Editing a minibinder against a Thiocapsa cytochrome c

Target, a class I cytochrome c from Thiocapsa: MLAETCHGCHGPNGVSMGPAAPTIAGFDRQYLIRVLQEFREDERESTIMGRIMTGYRPAEIRRMASYFAAQTWASADVQLDRVVVEQGRAIHEHACVECHQDGGRHQDRDTPRIAGQWPIYLLFQLESFRDRPTSIRQPSKMREALEALSDDDLGALAQYYASER

Starting design, an 84-residue minibinder: SKAMKKALKELEKLIKKLEKIAKEKPDDKNLKWKVKSLKKQYKKFAAKMQAIEDDDEDKEAKEESLLLQVEELILFTKEIIAQQ

Backbone model:
Amino acid sequence: MLAETCHGCHGPNGVSMGPAAPTIAGFDRQYLIRVLQEFREDERESTIMGRIMTGYRPAEIRRMASYFAAQTWASADVQLDRVVVEQGRAIHEHACVECHQDGGRHQDRDTPRIAGQWPIYLLFQLESFRDRPTSIRQPSKMREALEALSDDDLGALAQYYASER
Amino acid sequence: SKAMKKALKELEKLIKKLEKIAKEKPDDKNLKWKVKSLKKQYKKFAAKMQAIEDDDEDKEAKEESLLLQVEELILFTKEIIAQQ
């Protein structure tokens, strides 16, 4: 019942069919709880999630997080530029790999899976992390890594992570 | 190509619509920033289309790849507009 209100944007079972909303199926339960609470408390910028989350109590947030954490990830099916993907791989291995391990498949309560996510979603998230560092809570090491990257570098990272299934 | 020119025109129209919405919400810094980023992406795709040479052996594959990416950006922009 609660999960059905999310399907319009995040797709059935949290597998997104559109590039603006991320796939959330199989995310770490504690990561989901933290992020949904950040939206609810207006501690994380969003286009719409902050408004949506004010309608939910903490117990409902925990139930939604448990539901989506139990779902199976499915990577976005997108067309990618192989040359650009390899440029992103190099940046990942140099600057990102210590935290976003296994090509970005690694996840825990602090680090979401980013492998196989929609590349346009990833690009705008990366630009937001770099250009609006107070809008989303992030580790200082991530901020430092992103500050050194050009717009083209962020595009390459987004394609690289989308290519990792 | 004709399909690519049409897609770029549609994307530009959508970005202009979103920009008008953003002007009506001057305190929404996230939306203002998204419009700026979308304009950058539009310019990049327009330039990439212009860079494809008529004698390029891979011209059709390159144009198809760009078209798919522009269509995804169109969907992204429509979704942002719908969220307003």

The site combined a nonpolar patch, formed by the target's helical Ile120 and Phe124 and loop residues Pro19 and Ala20, with polar residues including Thr47, Glu127, Asp151 and Asp152. The binder faced it with its second and third helices. All structures and binding outcomes described here were computed, and none was measured.

Variant 1. Binder Lys29, in helix 2, only grazed target Arg132, and the edit was Lys29 to Met. Predicted affinity was essentially unchanged, so the starting design remained the baseline. Methionine also just brushed Arg132, and binder Trp33 lost its contact with target Ser128. Removing a positive charge near an arginine can relieve repulsion, but this position was probably too peripheral for that to matter.

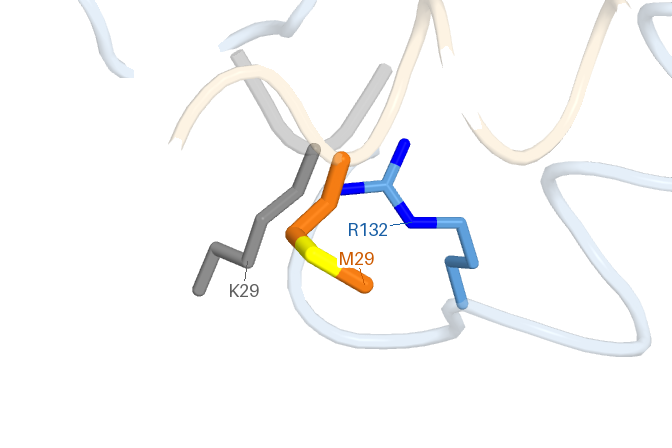
Binder Lys29 to Met beside target Arg132, with the old side chain gray, the new one orange and the target blue. Only one of the repeated predictions is pictured each time, with dashes for its possible hydrogen bonds; the text goes by what most predictions agree on, which may be fewer bonds.

Variant 2. The edit Glu79 to Ile replaced a helix 3 residue that lay against target Ala20 and hydrogen-bonded to its backbone. Predicted affinity decreased sharply, and the edit was dropped. The binder could no longer be placed reliably, leaving no new contacts to interpret. A branched hydrocarbon side chain cannot hydrogen-bond, which may have made it a poor partner for the loop backbone.

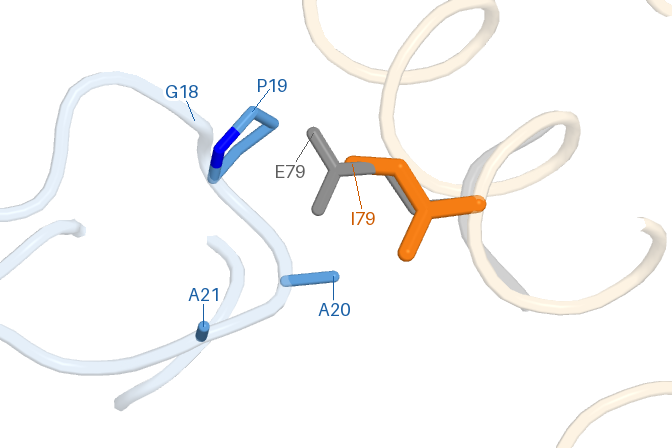
Binder Glu79 to Ile, laid onto the earlier pose, with target Gly18, Pro19, Ala20 and Ala21.

Variant 3. Glu79 to Gln exchanged the same binder carboxylate, at the backbone of target Ala20, for an amide. Predicted affinity increased, and this variant became the baseline. Glutamine kept the packing and hydrogen bond at Ala20 and also bonded to the backbone of target Gly18. An amide can donate hydrogen bonds as well as accept them, so it probably matched the loop's peptide groups better while keeping the same reach.

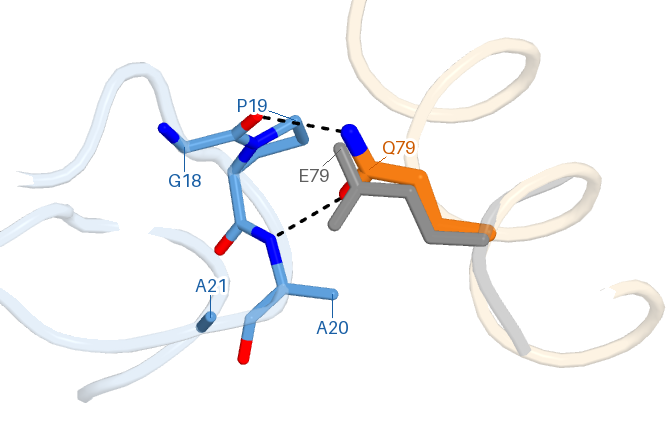
Binder Glu79 to Gln beside the target loop from Gly18 to Ala21.

Variant 4. In the new baseline, binder Trp33 in helix 2 rested on target Glu127, Ser128, Asp131 and Arg132. The edit Trp33 to Tyr left predicted affinity about level and was not kept. Tyrosine packed against Glu127, Asp131 and Arg132 and hydrogen-bonded to Asp131, but no longer touched Ser128. The new bond may have done little more than repay the cost of taking water away from the hydroxyl and carboxylate.

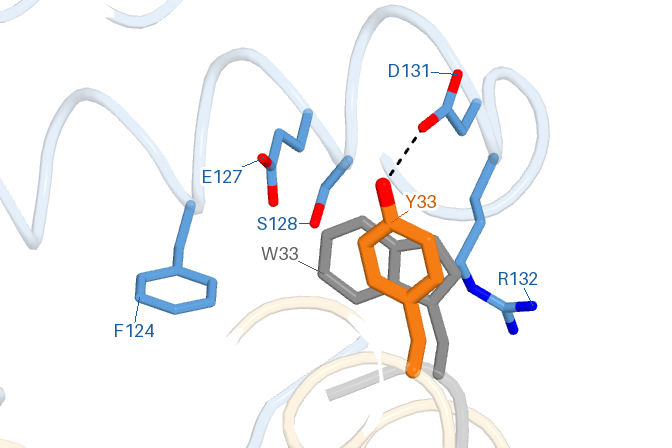
Binder Trp33 to Tyr among target Phe124, Glu127, Ser128, Asp131 and Arg132.

Variant 5. Asn30 to Arg put a long, positive side chain at a helix 2 position that touched target Glu45. There was a large decrease in predicted affinity, and the baseline stood. No dependable binding arrangement emerged. Although arginine could in principle pair with the glutamate, it may have been too large for the space, an idea that could not be checked without a trustworthy structure.

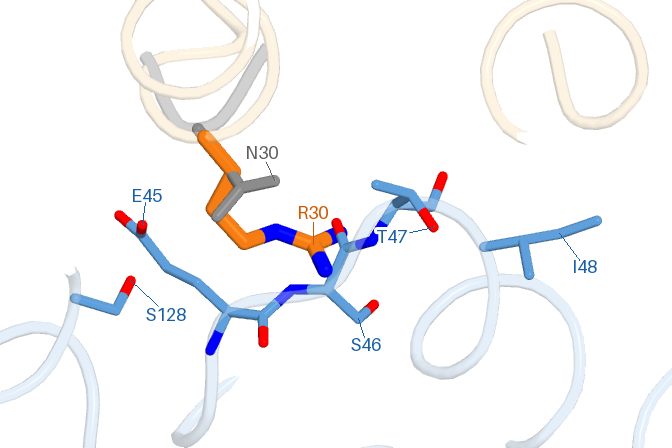
Binder Asn30 to Arg, laid onto the earlier pose, with target Glu45, Ser46, Thr47, Ile48 and Ser128.

Variant 6. Binder Gln83, near the end of helix 3, hydrogen-bonded to target Thr47, leaned on Ile48 and made a backbone hydrogen bond to Arg51. With the edit Gln83 to Ile, predicted affinity decreased, so glutamine stayed. Isoleucine packed against Thr47 and Ile48 without the hydrogen bonds, and binder Lys34 lost its contact with Thr47. Nonpolar contact alone apparently could not replace the polar attachment here.

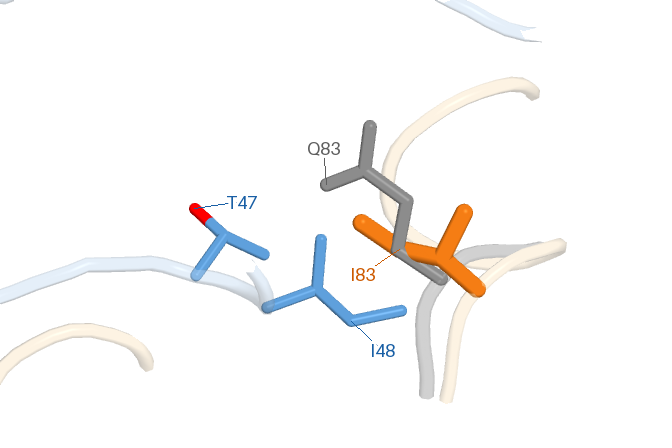
Binder Gln83 to Ile next to target Thr47 and Ile48.

Variant 7. Trp33 to Phe changed the binder ring that lay across target Glu127, Ser128, Asp131 and Arg132. This increased predicted affinity, and Phe33 joined Gln79 in the baseline. Phenylalanine touched the same target residues, while binder Asn30 gained a hydrogen bond to the backbone of target Ser46 and binder Gln41 came against target Leu123. A compact ring, with neither tryptophan's bulk nor tyrosine's hydroxyl, may have let helix 2 settle more closely along its length.

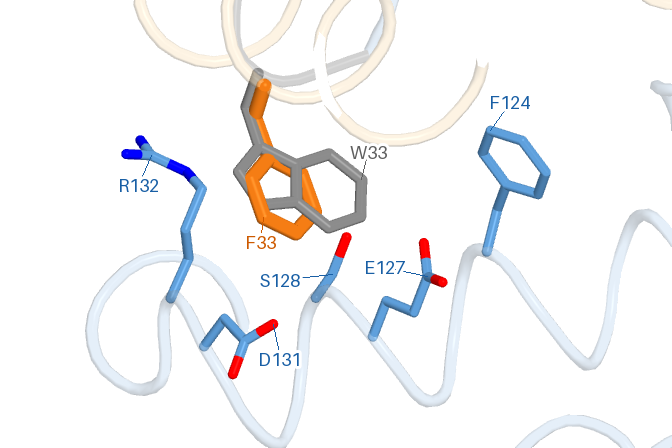
Binder Trp33 to Phe among target Phe124, Glu127, Ser128, Asp131 and Arg132.

Variant 8. Binder Ser37, a turn farther along helix 2, sat against target Phe124 and hydrogen-bonded to Glu127. The edit was Ser37 to Leu. Predicted affinity decreased steeply, and the baseline was retained. The binder adopted a different pose, with leucine against target Val78 and Ile120. The larger side chain probably did not fit the serine's space, and it could not supply the bond to Glu127.

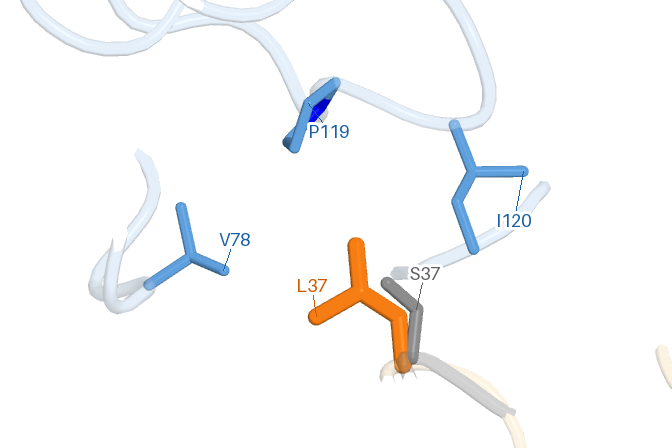
Binder Ser37 to Leu, with the earlier binder laid onto the variant's pose, near target Val78, Pro119 and Ile120.

Variant 9. Ser37 to Ala kept the binder residue beside target Phe124 small, removing only the hydroxyl that bonded to Glu127. Predicted affinity decreased, and the edit was set aside. The binder again sat differently, with alanine touching target Ile120. Since added bulk could not be responsible, the hydroxyl itself seemed to help hold the binder in register.

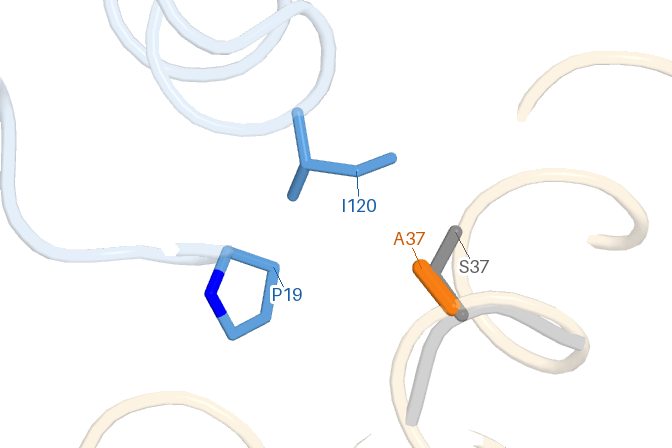
Binder Ser37 to Ala, with the earlier binder laid onto the variant's pose, near target Pro19 and Ile120.

Variant 10. Binder Phe76 in helix 3 spanned target Pro19, Ala20, Ile120 and Phe124. The edit Phe76 to Ile brought a large decrease in predicted affinity and was not carried forward. Isoleucine reached only Ala20 and Phe124, and the pose shifted. Binder Lys34 parted from target Thr47, binder Leu68 from the target's Gln79, and the binder's own Gln79 lost its bond to target Gly18. Bridging this patch seemed to require the ring's breadth as well as its hydrophobicity.

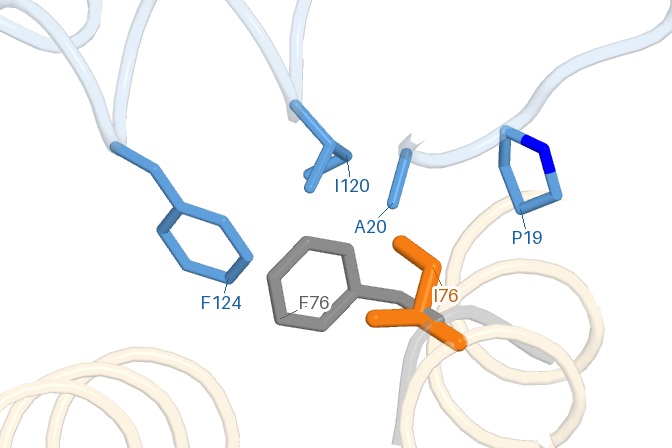
Binder Phe76 to Ile with target Pro19, Ala20, Ile120 and Phe124.

Variant 11. Lys40 to Ser removed a helix 2 charge that formed a salt bridge with target Asp151 but also lay near the positive Arg130. Predicted affinity decreased greatly, leaving the baseline as it was. Serine found no consistent partner, and the binder docked differently. The salt bridge was probably worth more than any relief from repulsion by Arg130.

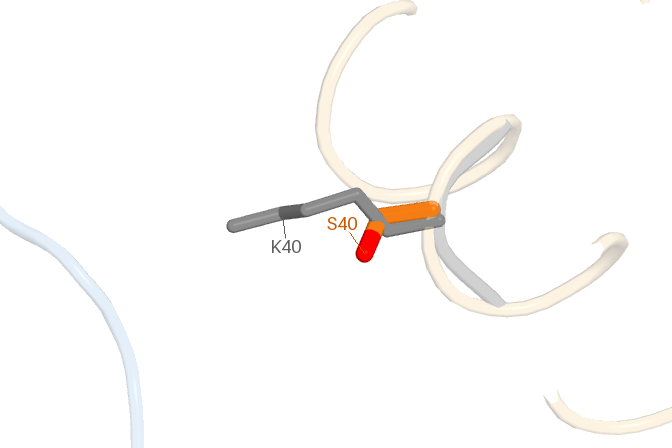
Binder Lys40 to Ser, with the earlier binder laid onto the variant's pose and no target residue near enough to draw.

Variant 12. Ser37 to Tyr placed a hydroxyl-bearing ring where the binder's serine met target Phe124 and Glu127. The result was a sharp decrease in predicted affinity, and serine was kept. In the changed pose, tyrosine only skimmed the target's Val78, Gln79 and Pro119. Its hydroxyl lay much farther from the backbone than serine's, so it presumably could not make the same bond, even if the ring had found room.

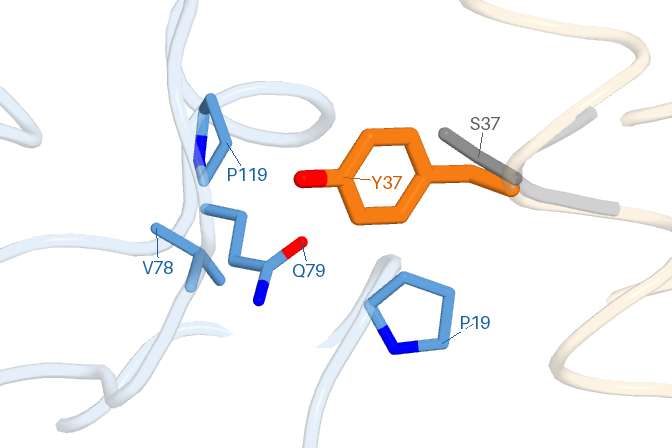
Binder Ser37 to Tyr, with the earlier binder laid onto the variant's pose, near target Pro19, Val78, Gln79 and Pro119.

Variant 13. Binder Leu75 in helix 3 rested on target Pro19, and the edit was Leu75 to Phe. Predicted affinity decreased by a wide margin, so the baseline stayed. The binder took up another position, with the new ring against target Ile48. Aromatic rings often stack well on proline, but this spot may have suited leucine's smaller, more adaptable shape.

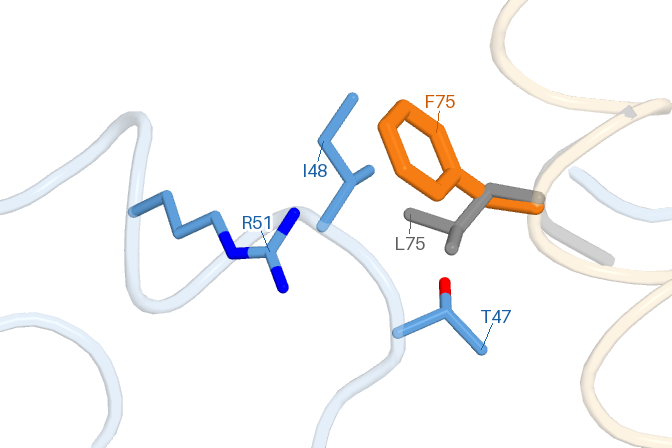
Binder Leu75 to Phe, with the earlier binder laid onto the variant's pose, near target Thr47, Ile48 and Arg51.

Variant 14. Ser37 to Asp introduced a short, acidic side chain at the binder position that touched target Phe124 and bonded to Glu127. Predicted affinity decreased strongly, and the edit was discarded. Aspartate ended up against target Ile120 in a different binding arrangement. In the original one it would have faced Glu127 with a like charge and no side-chain hydrogen to donate, a likely reason for the move.

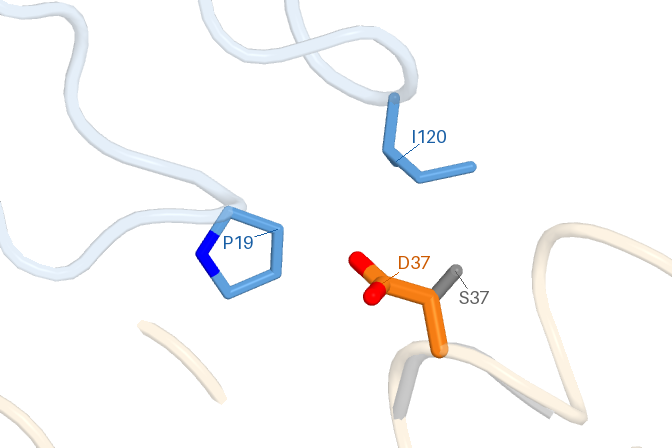
Binder Ser37 to Asp, with the earlier binder laid onto the variant's pose, near target Pro19 and Ile120.

Variant 15. Binder Gln41 in helix 2 lay against target Leu123 and Phe124. After the edit Gln41 to His, predicted affinity increased, and the variant became the baseline. Histidine preserved that packing and added a hydrogen bond to target Glu127. Its ring probably suited this boundary by offering a flat face to the nonpolar residues and a nitrogen donor to the carboxylate.

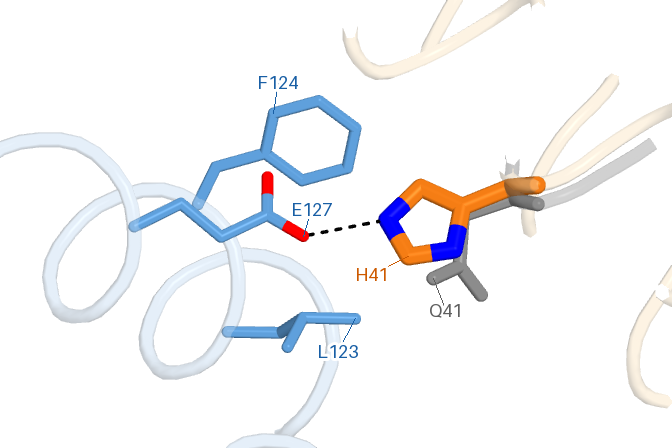
Binder Gln41 to His with target Leu123, Phe124 and Glu127.

Variant 16. Gln79 to Val replaced the binder amide that touched target Ala20 and bonded to the backbone of Gly18 and Ala20. Predicted affinity decreased, and glutamine was retained. Valine still touched Ala20, but the hydrogen bonds were gone and binder Phe76 lost contact with target Pro19. As with isoleucine, the loop appeared to need a polar partner, although the contacts did not explain why valine cost less.

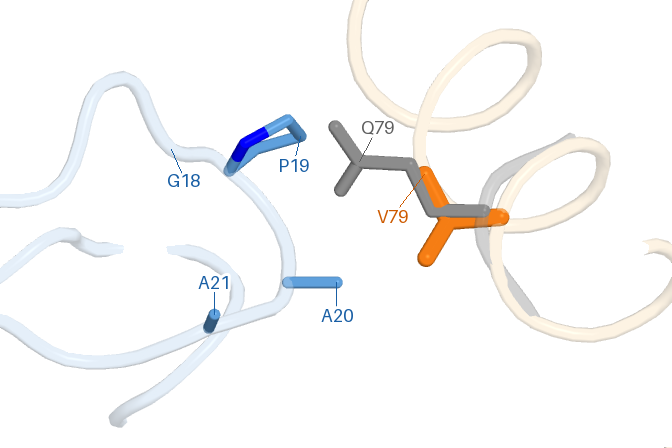
Binder Gln79 to Val beside target Gly18, Pro19, Ala20 and Ala21.

The best design overall was variant 15, which carried Trp33 to Phe, Gln41 to His and Glu79 to Gln. Its predicted affinity was greatly increased over the start, and its interface was modelled with confidence.

Final design: SKAMKKALKELEKLIKKLEKIAKEKPDDKNLKFKVKSLKKHYKKFAAKMQAIEDDDEDKEAKEESLLLQVEELILFTKQIIAQQ

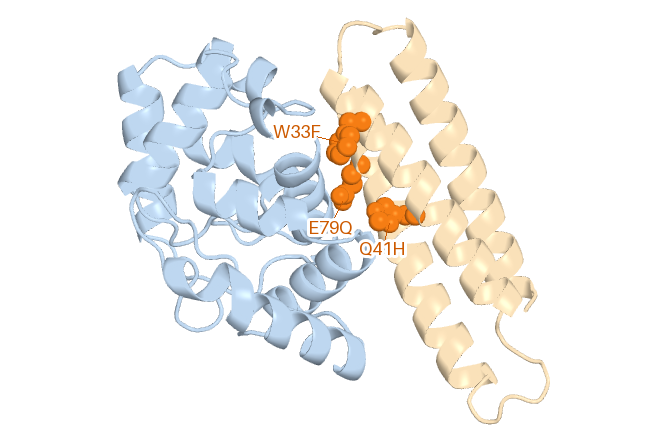
The final complex, with the target pale blue, the binder pale orange and the side chains that differ from the start as orange spheres.

The predictions favored a close-fitting nonpolar center held in register by polar contacts. On binder helix 3, that meant a broad aromatic ring at 76 across target Pro19, Ala20, Ile120 and Phe124, with leucine beside it at 75. Glutamine was preferred at binder position 79, for the backbone of target Gly18 and Ala20, and at 83, for target Thr47.

On binder helix 2, they favored phenylalanine at 33, asparagine at 30 beside target Glu45 and Ser46, and a positive lysine at 40 for target Asp151. Target Glu127 was best served by hydrogen-bond donors that also packed against Phe124, namely a small serine at binder position 37 and a histidine at 41. The predictions argued against replacing that serine with anything bulky, acidic or lacking the hydroxyl, and against arginine at 30, phenylalanine at 75, losing the charge at 40 or the ring at 76, and branched nonpolar side chains at 79 or 83.